The target was an integrase from Gammaproteobacteria.

Target sequence: MLTIKLRDIQGVHPEFSRIERDLDLAPVGVPDEALIPKAMAVRINMLYPLVVSRPDALCIGQTTLYRWLKTYMDPETPVQCIEWSRGRIKDCAYQLVLIERLVAPALAQITPQQVRDLYAHIESAAEQWPHEYRSHAHLSRLIGVKPLKGCGGEK

Starting minibinder: SSEKEELEEQLEELQENFKEVIQELREGGAPKEIISYVERIFWSAMMTLRFLIKQVEDDDDDDDD

Computed backbone of the complex, before any changes:
């Protein structure tokens, strides 16, 4: 894990913006500063580092947090990052955008009953999901809830 | 690989800290909107790390042959 200055991150990776436009996703709303104090945002970043590509220094993970920090924090603010040096961002960008923009928001609101409902939806659209997310038991493990009785236990 | 191990350590720390952070926010009376924002950030971080770990595993397995 690495600490760099906020201003040294060159932006969100442009492939992310391209995919967001292609999917017609609304622009990321930046939460009002009054809702998230600066000290809280720094603490959140200490626990949940940004993911930054090398050598380009482009944000590819936690882009929502990055955009908030970029909007409200001093450019000299130290930020916690995980470096990604393996390249092939175009190969990964679709999944990373889907994770942050669609999957994570849904999971943040989820209850055991909603896991059951989500599982039924995934089964009906299975070809749109990676194999590792098509099982109710696997999905329940990923989001940290126990499977509901009668929801199936397919891997 | 040392890259995979670093990602796995970060994932483990994230999972260990998440419930404590949420509990602190609720007990401190944090607005529901802040709690939801932190929950979203947690799920994004966890799912991103698991995805990146899988990418490293797939690359390393090909190299072992």
């Amino acid at each position: 894990m690495l600490t760099i200055k906020l201003r040294d991150i060159q932006g969100v990776h442009p492939e992310f913006s391209r995919i967001e436009r292609d999917l017609d996703l609304a622009p990321v709303g930046v939460p009002d500063e009054a809702l998230i104090p600066k000290a809280m945002a720094v603490r959140i970043n200490m626990l949940y580092p940004l993911v930054v590509s090398r050598p380009d220094a482009l944000c590819i993970g936690q882009t929502t947090l990055y955009r908030w920090l970029k909007t409200y924090m001093d450019p000299e603010t130290p930020v916690q990052c995980i470096e990604w040096s393996r390249g092939r961002i175009k190969d990964c960008a679709y999944q990373l955008v889907l994770i942050e923009r669609l999957v994570a928001p849904a999971l943040a609101q989820i209850t055991p009953q909603q896991v059951r409902d989500l599982y039924a939806h995934i089964e009906s659209a299975a070809e749109q999901w990676p194999h590792e997310y098509r099982s109710h038991a696997h999905l329940s493990r990923l989001i940290g809830v126990k499977p509901l009785k009668g929801c199936g236990g397919e891997k | 690989s040392s890259e995979k191990e670093e990602l796995e350590e970060q994932l483990e720390e994230l999972q260990e800290n998440f419930k404590e952070v949420i509990q602190e926010l609720r007990e401190g009376g944090a607005p529901k909107e802040i709690i939801s924002y932190v929950e979203r950030i947690f799920w994004s971080a966890m799912m991103t790390l698991r995805f990146l770990i899988k990418q490293v595993e797939d690359d390393d397995d090909d190299d072992d042959d």

All structures here were predicted, and each effect on binding was inferred from how the modelled interface scored, with nothing measured.

Round 1 tried Tyr37→His + Met46→Gln on the starting design, the first incumbent. Both sat in the binder's second helix, where Tyr37 rested on target Pro31 and Ile36 and Met46 only grazed target Leu142. The pair was predicted to be deleterious, and the variant could not be placed reliably on the target. A smaller, more polar ring may have suited the greasy Pro31 patch poorly, though Gln46 could equally have been responsible.

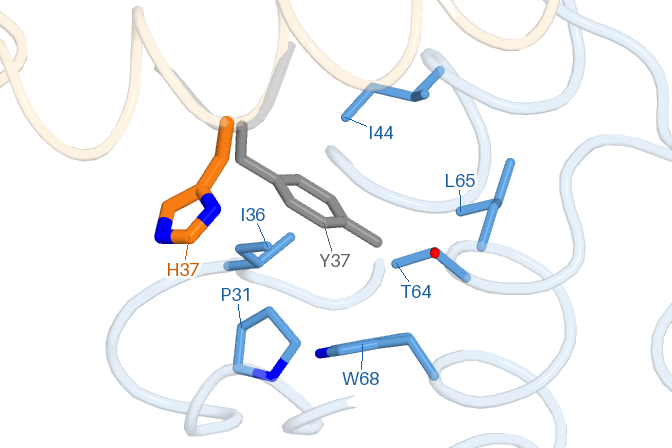
Tyr37→His near target Pro31, Ile36 and Ile44, with the variant overlaid on the earlier pose (old side chain gray, new one orange, target residues blue). Throughout, dashed lines are the polar contacts of just the one model drawn; a bond that most other predictions lack is treated as absent in the text.

Round 2 made Ile41→Trp + Trp43→Tyr. Ile41 had touched target Ile44 and Tyr48 and hydrogen-bonded through the backbone to Gln62. Trp43 had covered target Ala104, Leu107, Ala108, Leu142 and Ile143, with a hydrogen bond to the Leu107 backbone. The predicted effect was neutral, so the incumbent stayed. Trp41 reached target Ile36, Leu65 and Trp68 and bonded to Thr64, while Tyr43 kept only Ala104, Leu107 and Ala108. Gains and losses may have cancelled.

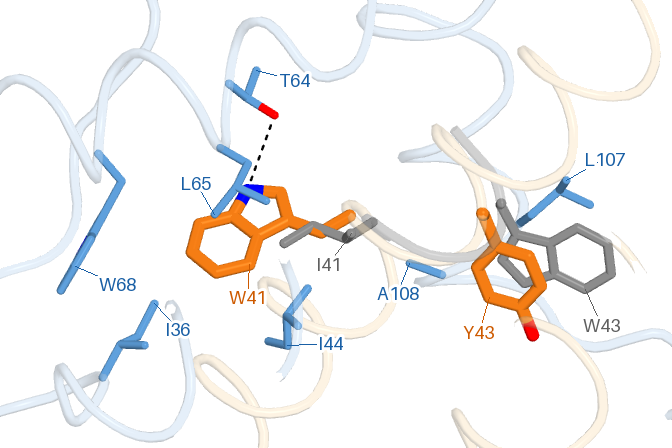
Ile41→Trp + Trp43→Tyr among target Ile36, Thr64, Trp68, Leu107 and Ala108.

In round 3, Phe51→His altered a second-helix ring that lay against target Cys92, Gln95, Leu96 and Ile99. This variant was inferior by the score and had no dependable binding pose. Histidine is also flat, but its nitrogens need hydrogen-bond partners, which this largely nonpolar helix face probably could not supply.

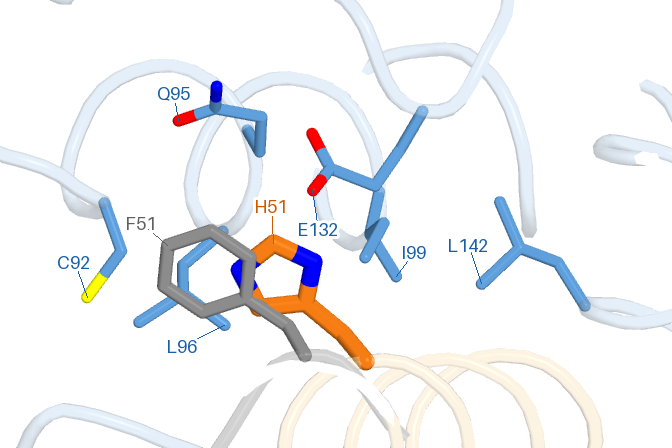
Phe51→His beside target Cys92, Gln95, Leu96 and Ile99.

Round 4 combined Tyr37→Phe + Trp43→Asp, changing the rings on the target's Pro31 patch and on its Ala104–Ala108 stretch. The prediction was deleterious, again with no trustworthy pose. Replacing a broad indole with a small carboxylate on a hydrophobic surface seemed the likelier cause, since the other change removed only a hydroxyl.

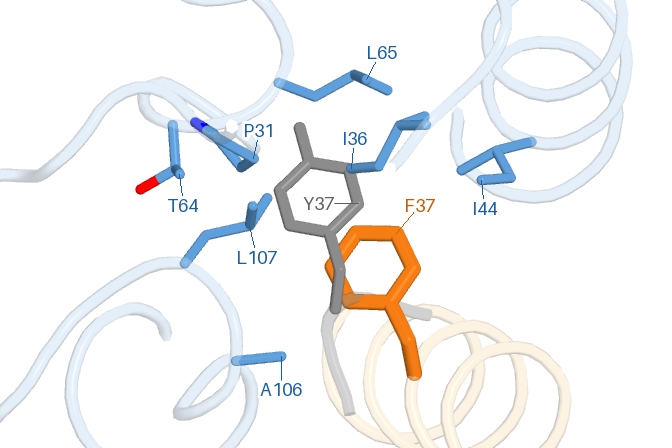
Tyr37→Phe near target Pro31, Ile36, Ile44 and Thr64.

Round 5 brought Ile41→Met + Arg50→Glu. Ile41 sat by target Ile44 and Tyr48, and Arg50 leaned on target Leu142. Together they were predicted to be neutral and were not kept. Met41 traded Tyr48 for target Leu65 and retained the backbone bond to Gln62, while Glu50 found no lasting partner. The Arg50 contact apparently mattered little.

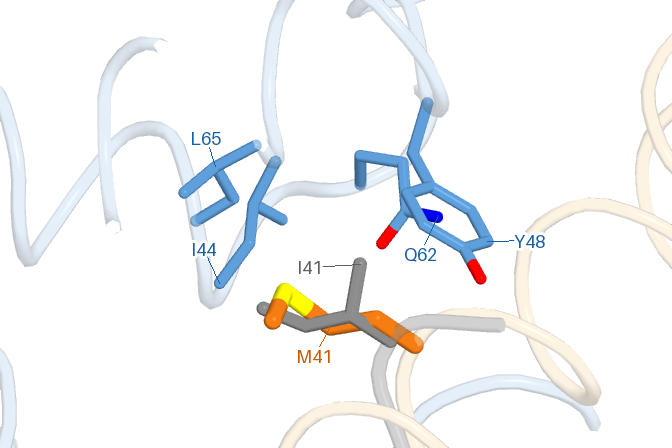
Ile41→Met with target Ile44, Tyr48, Gln62 and Leu65.

Round 6 tested Glu3→Pro + Thr48→Val. Glu3, early in the first helix, formed a salt bridge with target Arg86, and binder Thr48 just brushed target Val51, Leu96 and Ile99. By the score the result was inferior, and its position on the target was uncertain. Proline removed a charge partner and may have disturbed the helix, while valine removed a hydroxyl, so the cause remained open.

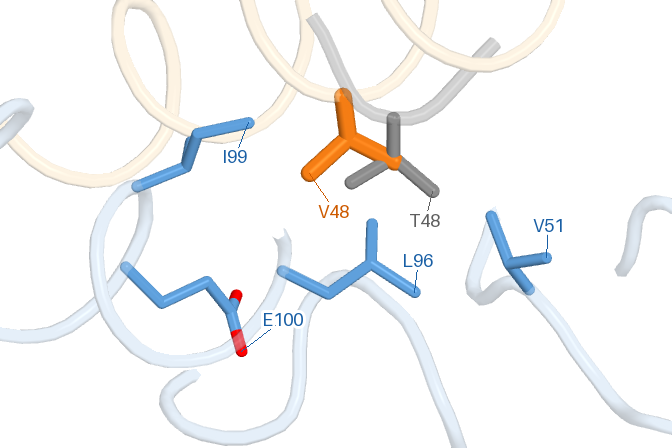
Thr48→Val facing target Val51, Leu96, Ile99 and Glu100.

Leu52→Lys, in round 7, replaced a side chain nestled against the target's strand residues Val51 and Trp84. It was predicted to be deleterious. The lysine still touched Trp84 and bonded to the backbone of target Glu83, but it left Val51, and binder Glu3 lost its salt bridge to target Arg86. One new hydrogen bond probably could not repay the loss of snug hydrophobic packing.

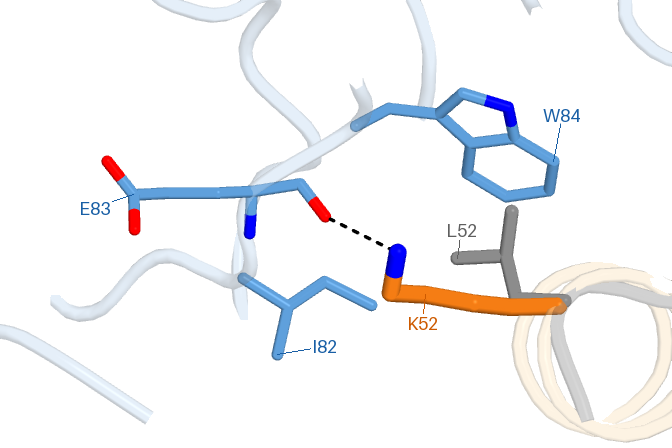
Leu52→Lys by target Ile82, Glu83 and Trp84, with the old binder overlaid on the new pose.

Round 8 introduced Val21→Phe in the first helix, where the valine touched only target Leu47. The variant was superior by the score and became the incumbent. Phe21 spread across target Met40, Arg43, Ile44 and Leu47. The larger ring likely filled space that valine had left open along this target helix, and because the change came alone, the credit was its own.

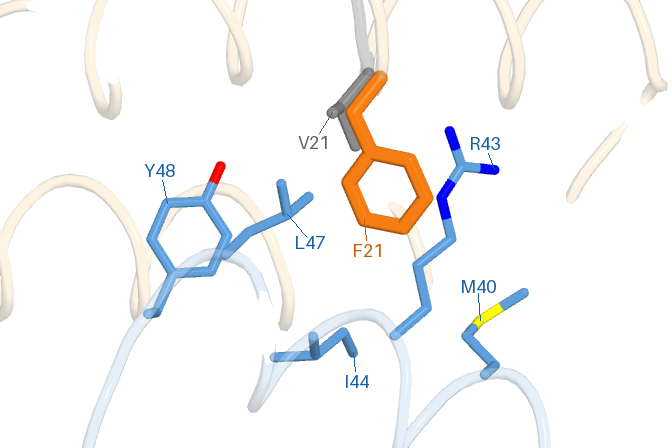
Val21→Phe against target Met40, Arg43, Ile44 and Leu47.

Round 9 paired Ile34→Leu + Tyr37→Phe near the start of the second helix. In the incumbent, Ile34 contacted target Leu35 and Met40, and Tyr37 contacted target Pro31, Ile36 and Ile44. The pair was predicted to be beneficial and was carried forward. Leu34 added target Ile36 and Phe37 added target Thr64, suggesting a closer nonpolar fit, though neither could be credited separately. Phe37's presence here also pointed to Asp43 as the trouble in round 4.

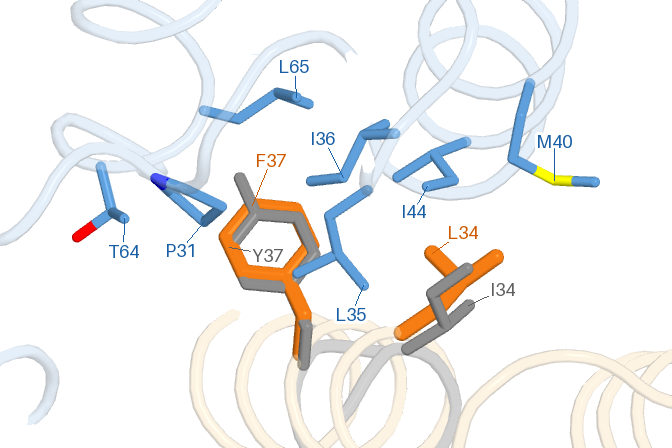
Ile34→Leu + Tyr37→Phe among target Pro31, Leu35, Ile36, Met40 and Thr64.

In round 10 came Phe37→Tyr + Trp43→Asn. Phe37 lay on target Pro31, Ile36, Ile44 and Thr64, and Trp43 on target Ala104, Leu107, Ala108 and Ile143. The score rated this inferior to the incumbent. Tyr37 lost Thr64, and Asn43 held no consistent contact. As with aspartate, a short polar residue at 43 probably left the hydrophobic patch uncovered, although the restored hydroxyl may have contributed.

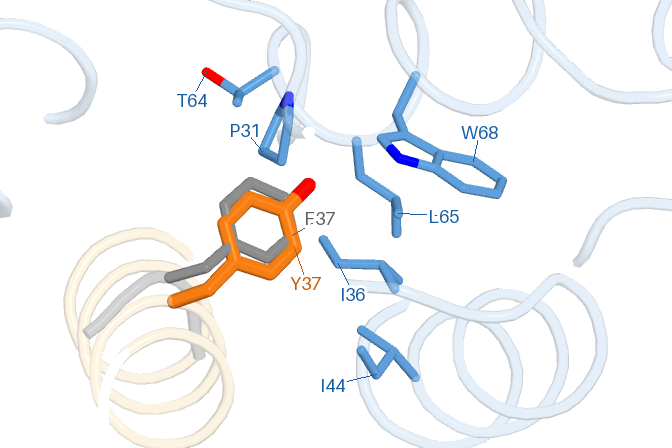
Phe37→Tyr near target Pro31, Ile36, Ile44 and Thr64.

Round 11 applied Leu14→Trp + Asn17→Val to the first helix, where Leu14 met target Tyr48 and Asn17 skimmed target Leu47. The predicted effect was strongly deleterious. Yet Trp14 touched target Tyr48, Pro49 and Ile82 and bonded to the Leu47 backbone, and Val17 settled on Leu47. Elsewhere, binder Gln10 lost target Ile82 and Phe21 lost target Tyr48. The indole may have crowded its neighbours, but the contacts did not explain so large a drop.

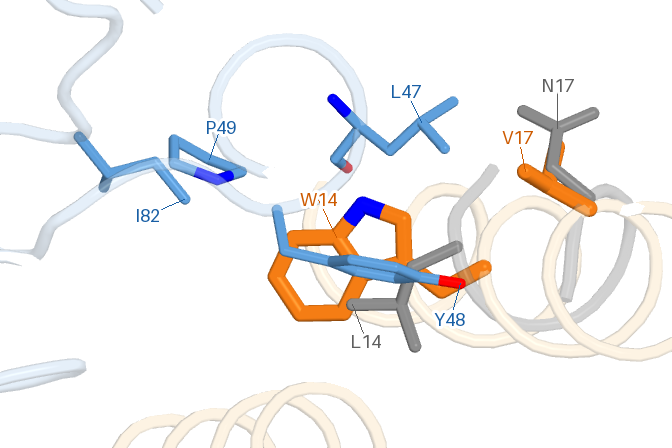
Leu14→Trp + Asn17→Val beside target Leu47, Tyr48, Pro49 and Ile82.

Round 12 changed two second-helix residues that both touched target Tyr48, through Phe42→Ile + Ala45→Tyr. The outcome was neutral by prediction, leaving the incumbent in place. Ile42 kept that contact, and Tyr45 extended to target Pro49, Gln62 and Ile82, while binder Leu52 slipped off target Val51. There seemed to be room at 45, but filling it brought no net gain in this pairing.

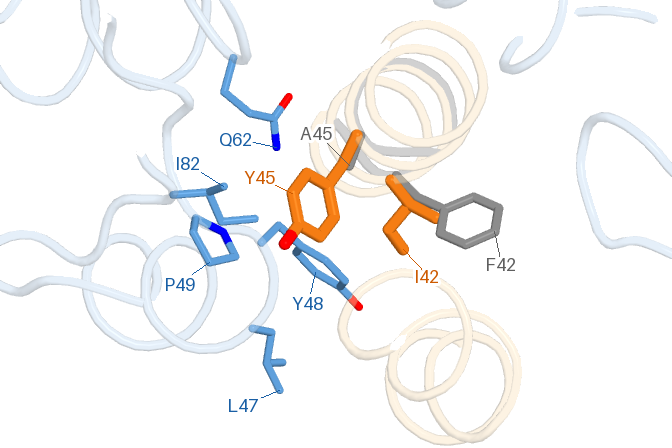
Phe42→Ile + Ala45→Tyr around target Tyr48, Pro49, Gln62 and Ile82.

Round 13 used Ser1→Leu + Ala45→Glu. The terminal serine hardly reached target Arg86, and Ala45 sat on target Tyr48. The score could scarcely separate this variant from the incumbent, which stayed. Leu1 had no stable partner, whereas Glu45 touched target Tyr48 and Pro49 and hydrogen-bonded to Gln62. That polar partner may have made the charge tolerable. Once more, binder Leu52 lost target Val51.

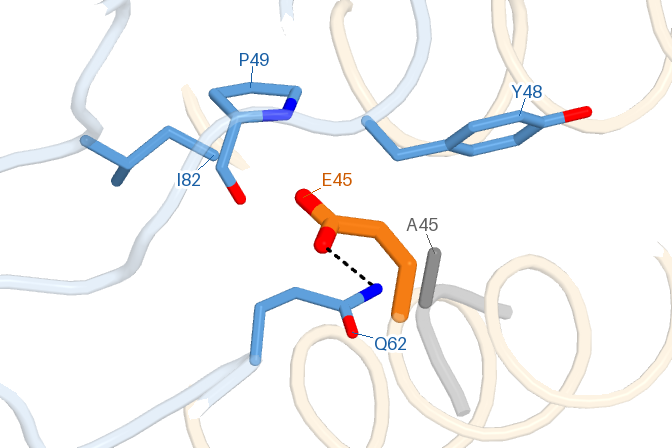
Ala45→Glu with target Tyr48, Pro49, Gln62 and Ile82.

For round 14, the changes were Glu33→Gln + Val38→Gln, at residues touching target Leu35 and Ile44 respectively. They were predicted to be neutral and were set aside. Both contacts survived, and Gln38 added a hydrogen bond to target Tyr48. However, binder Phe21 lost Tyr48 and binder Leu25 lost target Met40, so the interface seemed to have rearranged without improving.

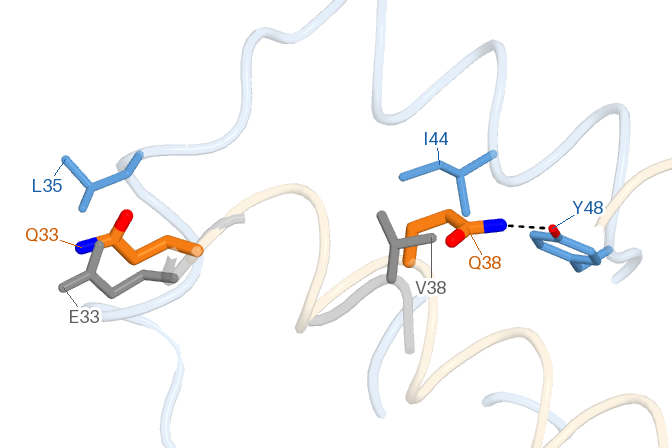
Glu33→Gln + Val38→Gln near target Leu35, Ile44 and Tyr48.

Round 15 made Arg40→Phe + Ile41→Leu, midway along the second helix. Arg40 touched only target Pro105, and Ile41 touched target Tyr48, Gln62 and Leu65. This pair proved superior by the score and took over as incumbent. Phe40 lay across target Thr64, Glu100, Ala104 and Pro105. Leu41 kept Tyr48 and the backbone bond to Gln62, and binder Ser44 gained a hydrogen bond to Gln62. The ring's wider coverage was a plausible reason, but it was never tested without Leu41.

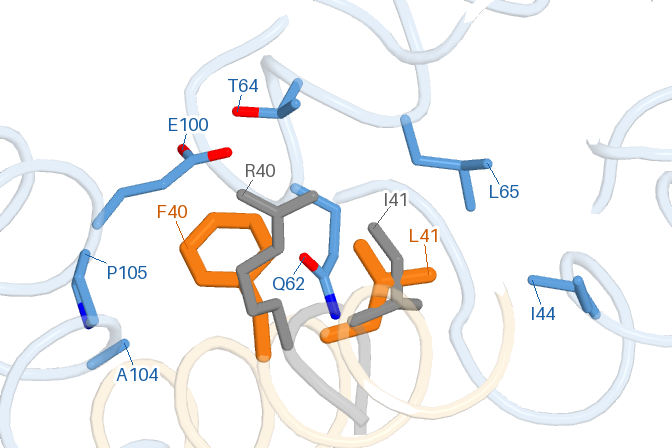
Arg40→Phe + Ile41→Leu among target Gln62, Thr64, Glu100, Ala104 and Pro105.

Round 16 tried Leu41→Tyr + Met47→Val. Leu41 rested on target Tyr48, and binder Met47 on target Ile99 and Leu107. The variant was far inferior by the score. Tyr41 added target Ile44, Thr64 and Leu65, and Val47 exchanged Leu107 for Val103. Binder Phe37 lost target Thr64, and binder Pro31 and Leu34 both lost target Leu35. Bulk at 41 was an incomplete explanation, since tryptophan had been tolerated in an earlier background, so shortening residue 47 may also have mattered.

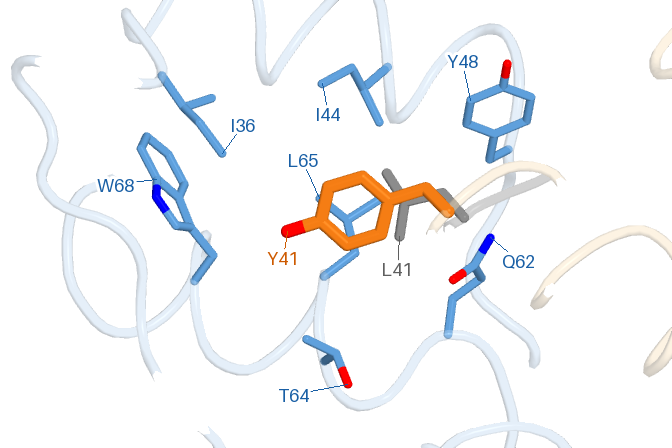
Leu41→Tyr by target Ile44, Tyr48, Gln62, Thr64 and Leu65.

Round 17 examined Trp43→Tyr alone, where the indole covered target Ala104, Leu107 and Ala108. The change was predicted to be neutral, and tryptophan was retained. Tyr43 kept all three contacts, added target Ile143 and bonded to its backbone. Considered alongside the aspartate and asparagine variants, this suggested that either large ring could cover the patch.

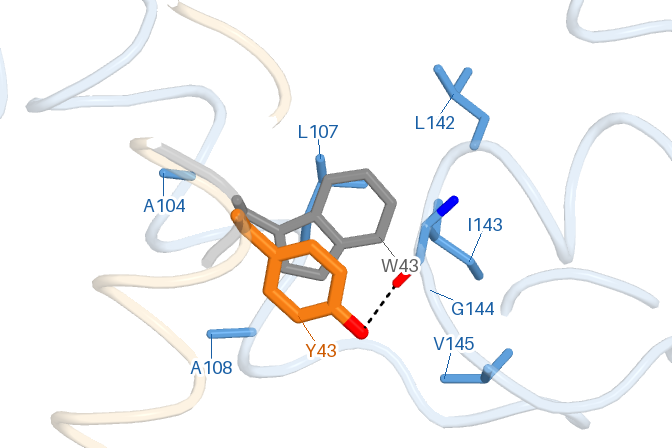
Trp43→Tyr against target Ala104, Leu107, Ala108 and Ile143.

Round 18 joined Leu41→Met + Asp60→Ser. Leu41 touched target Tyr48, and Asp60, near the binder's acidic end, formed a salt bridge with target Arg86. The prediction came out deleterious. Met41 kept Tyr48 and added packing on target Gln62 and Leu65, but Ser60 had no regular partner. Since methionine had been tolerated in round 5, the lost salt bridge was the likelier cause.

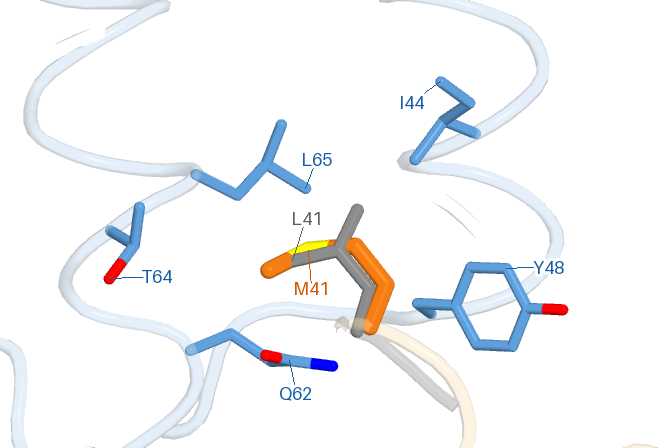
Leu41→Met with target Tyr48, Gln62, Thr64 and Leu65.

In round 19, Met47→Tyr replaced the side chain lying on target Ile99 and Leu107. By the score it was level with the incumbent and was not adopted. Tyr47 kept both contacts and added target Val103, so the site apparently accepted a ring without rewarding it.

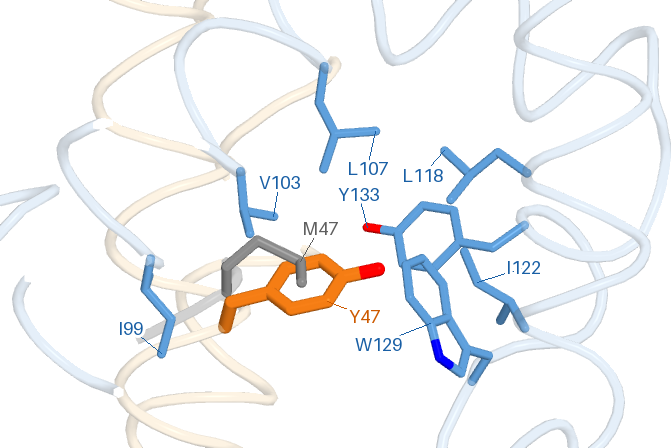
Met47→Tyr near target Ile99, Val103 and Leu107.

The best design was therefore the round 15 incumbent, carrying Val21→Phe + Ile34→Leu + Tyr37→Phe + Arg40→Phe + Ile41→Leu. It was far superior to the start by the score, and its interface was predicted with confidence.

Final sequence: SSEKEELEEQLEELQENFKEFIQELREGGAPKELISFVEFLFWSAMMTLRFLIKQVEDDDDDDDD

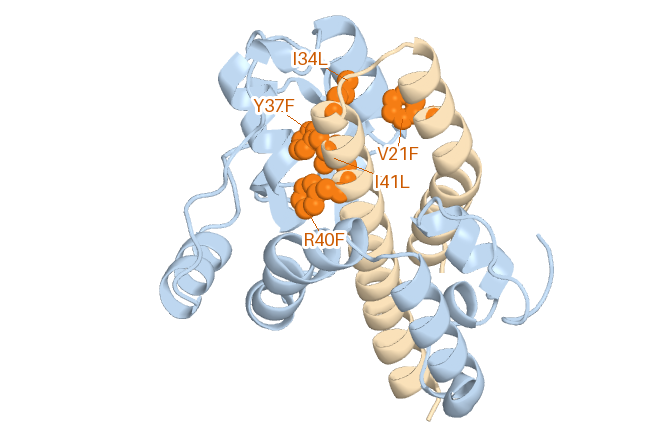
The whole final complex, with the target pale blue, the binder pale orange and the side chains that differ from the start as orange spheres.

Overall, the predictions favored broad nonpolar coverage of this target. The clearest gain was binder Phe21 on the target's Met40–Leu47 stretch. Supported as pairs were Leu34 with Phe37 around target Pro31, Leu35 and Ile36, and Phe40 with Leu41 between target Tyr48 and Pro105. The models also preferred a large aromatic at binder position 43 over target Ala104, Leu107 and Ala108, methionine or tyrosine at 47, Phe51 against target Leu96 and Ile99, and Leu52 on target Val51 and Trp84. With less certainty, they favored acidic residues at binder positions 3 and 60 facing target Arg86.

The predictions argued against short polar residues at binder position 43, histidine at 51 and lysine at 52, and most strongly against the combinations Trp14 with Val17 and Tyr41 with Val47. Binder positions 38, 45 and 50 tolerated polar changes in the pairs tried. Extra contacts alone were a poor guide, since several larger side chains touched more of the target while the design's predicted binding stayed level or fell.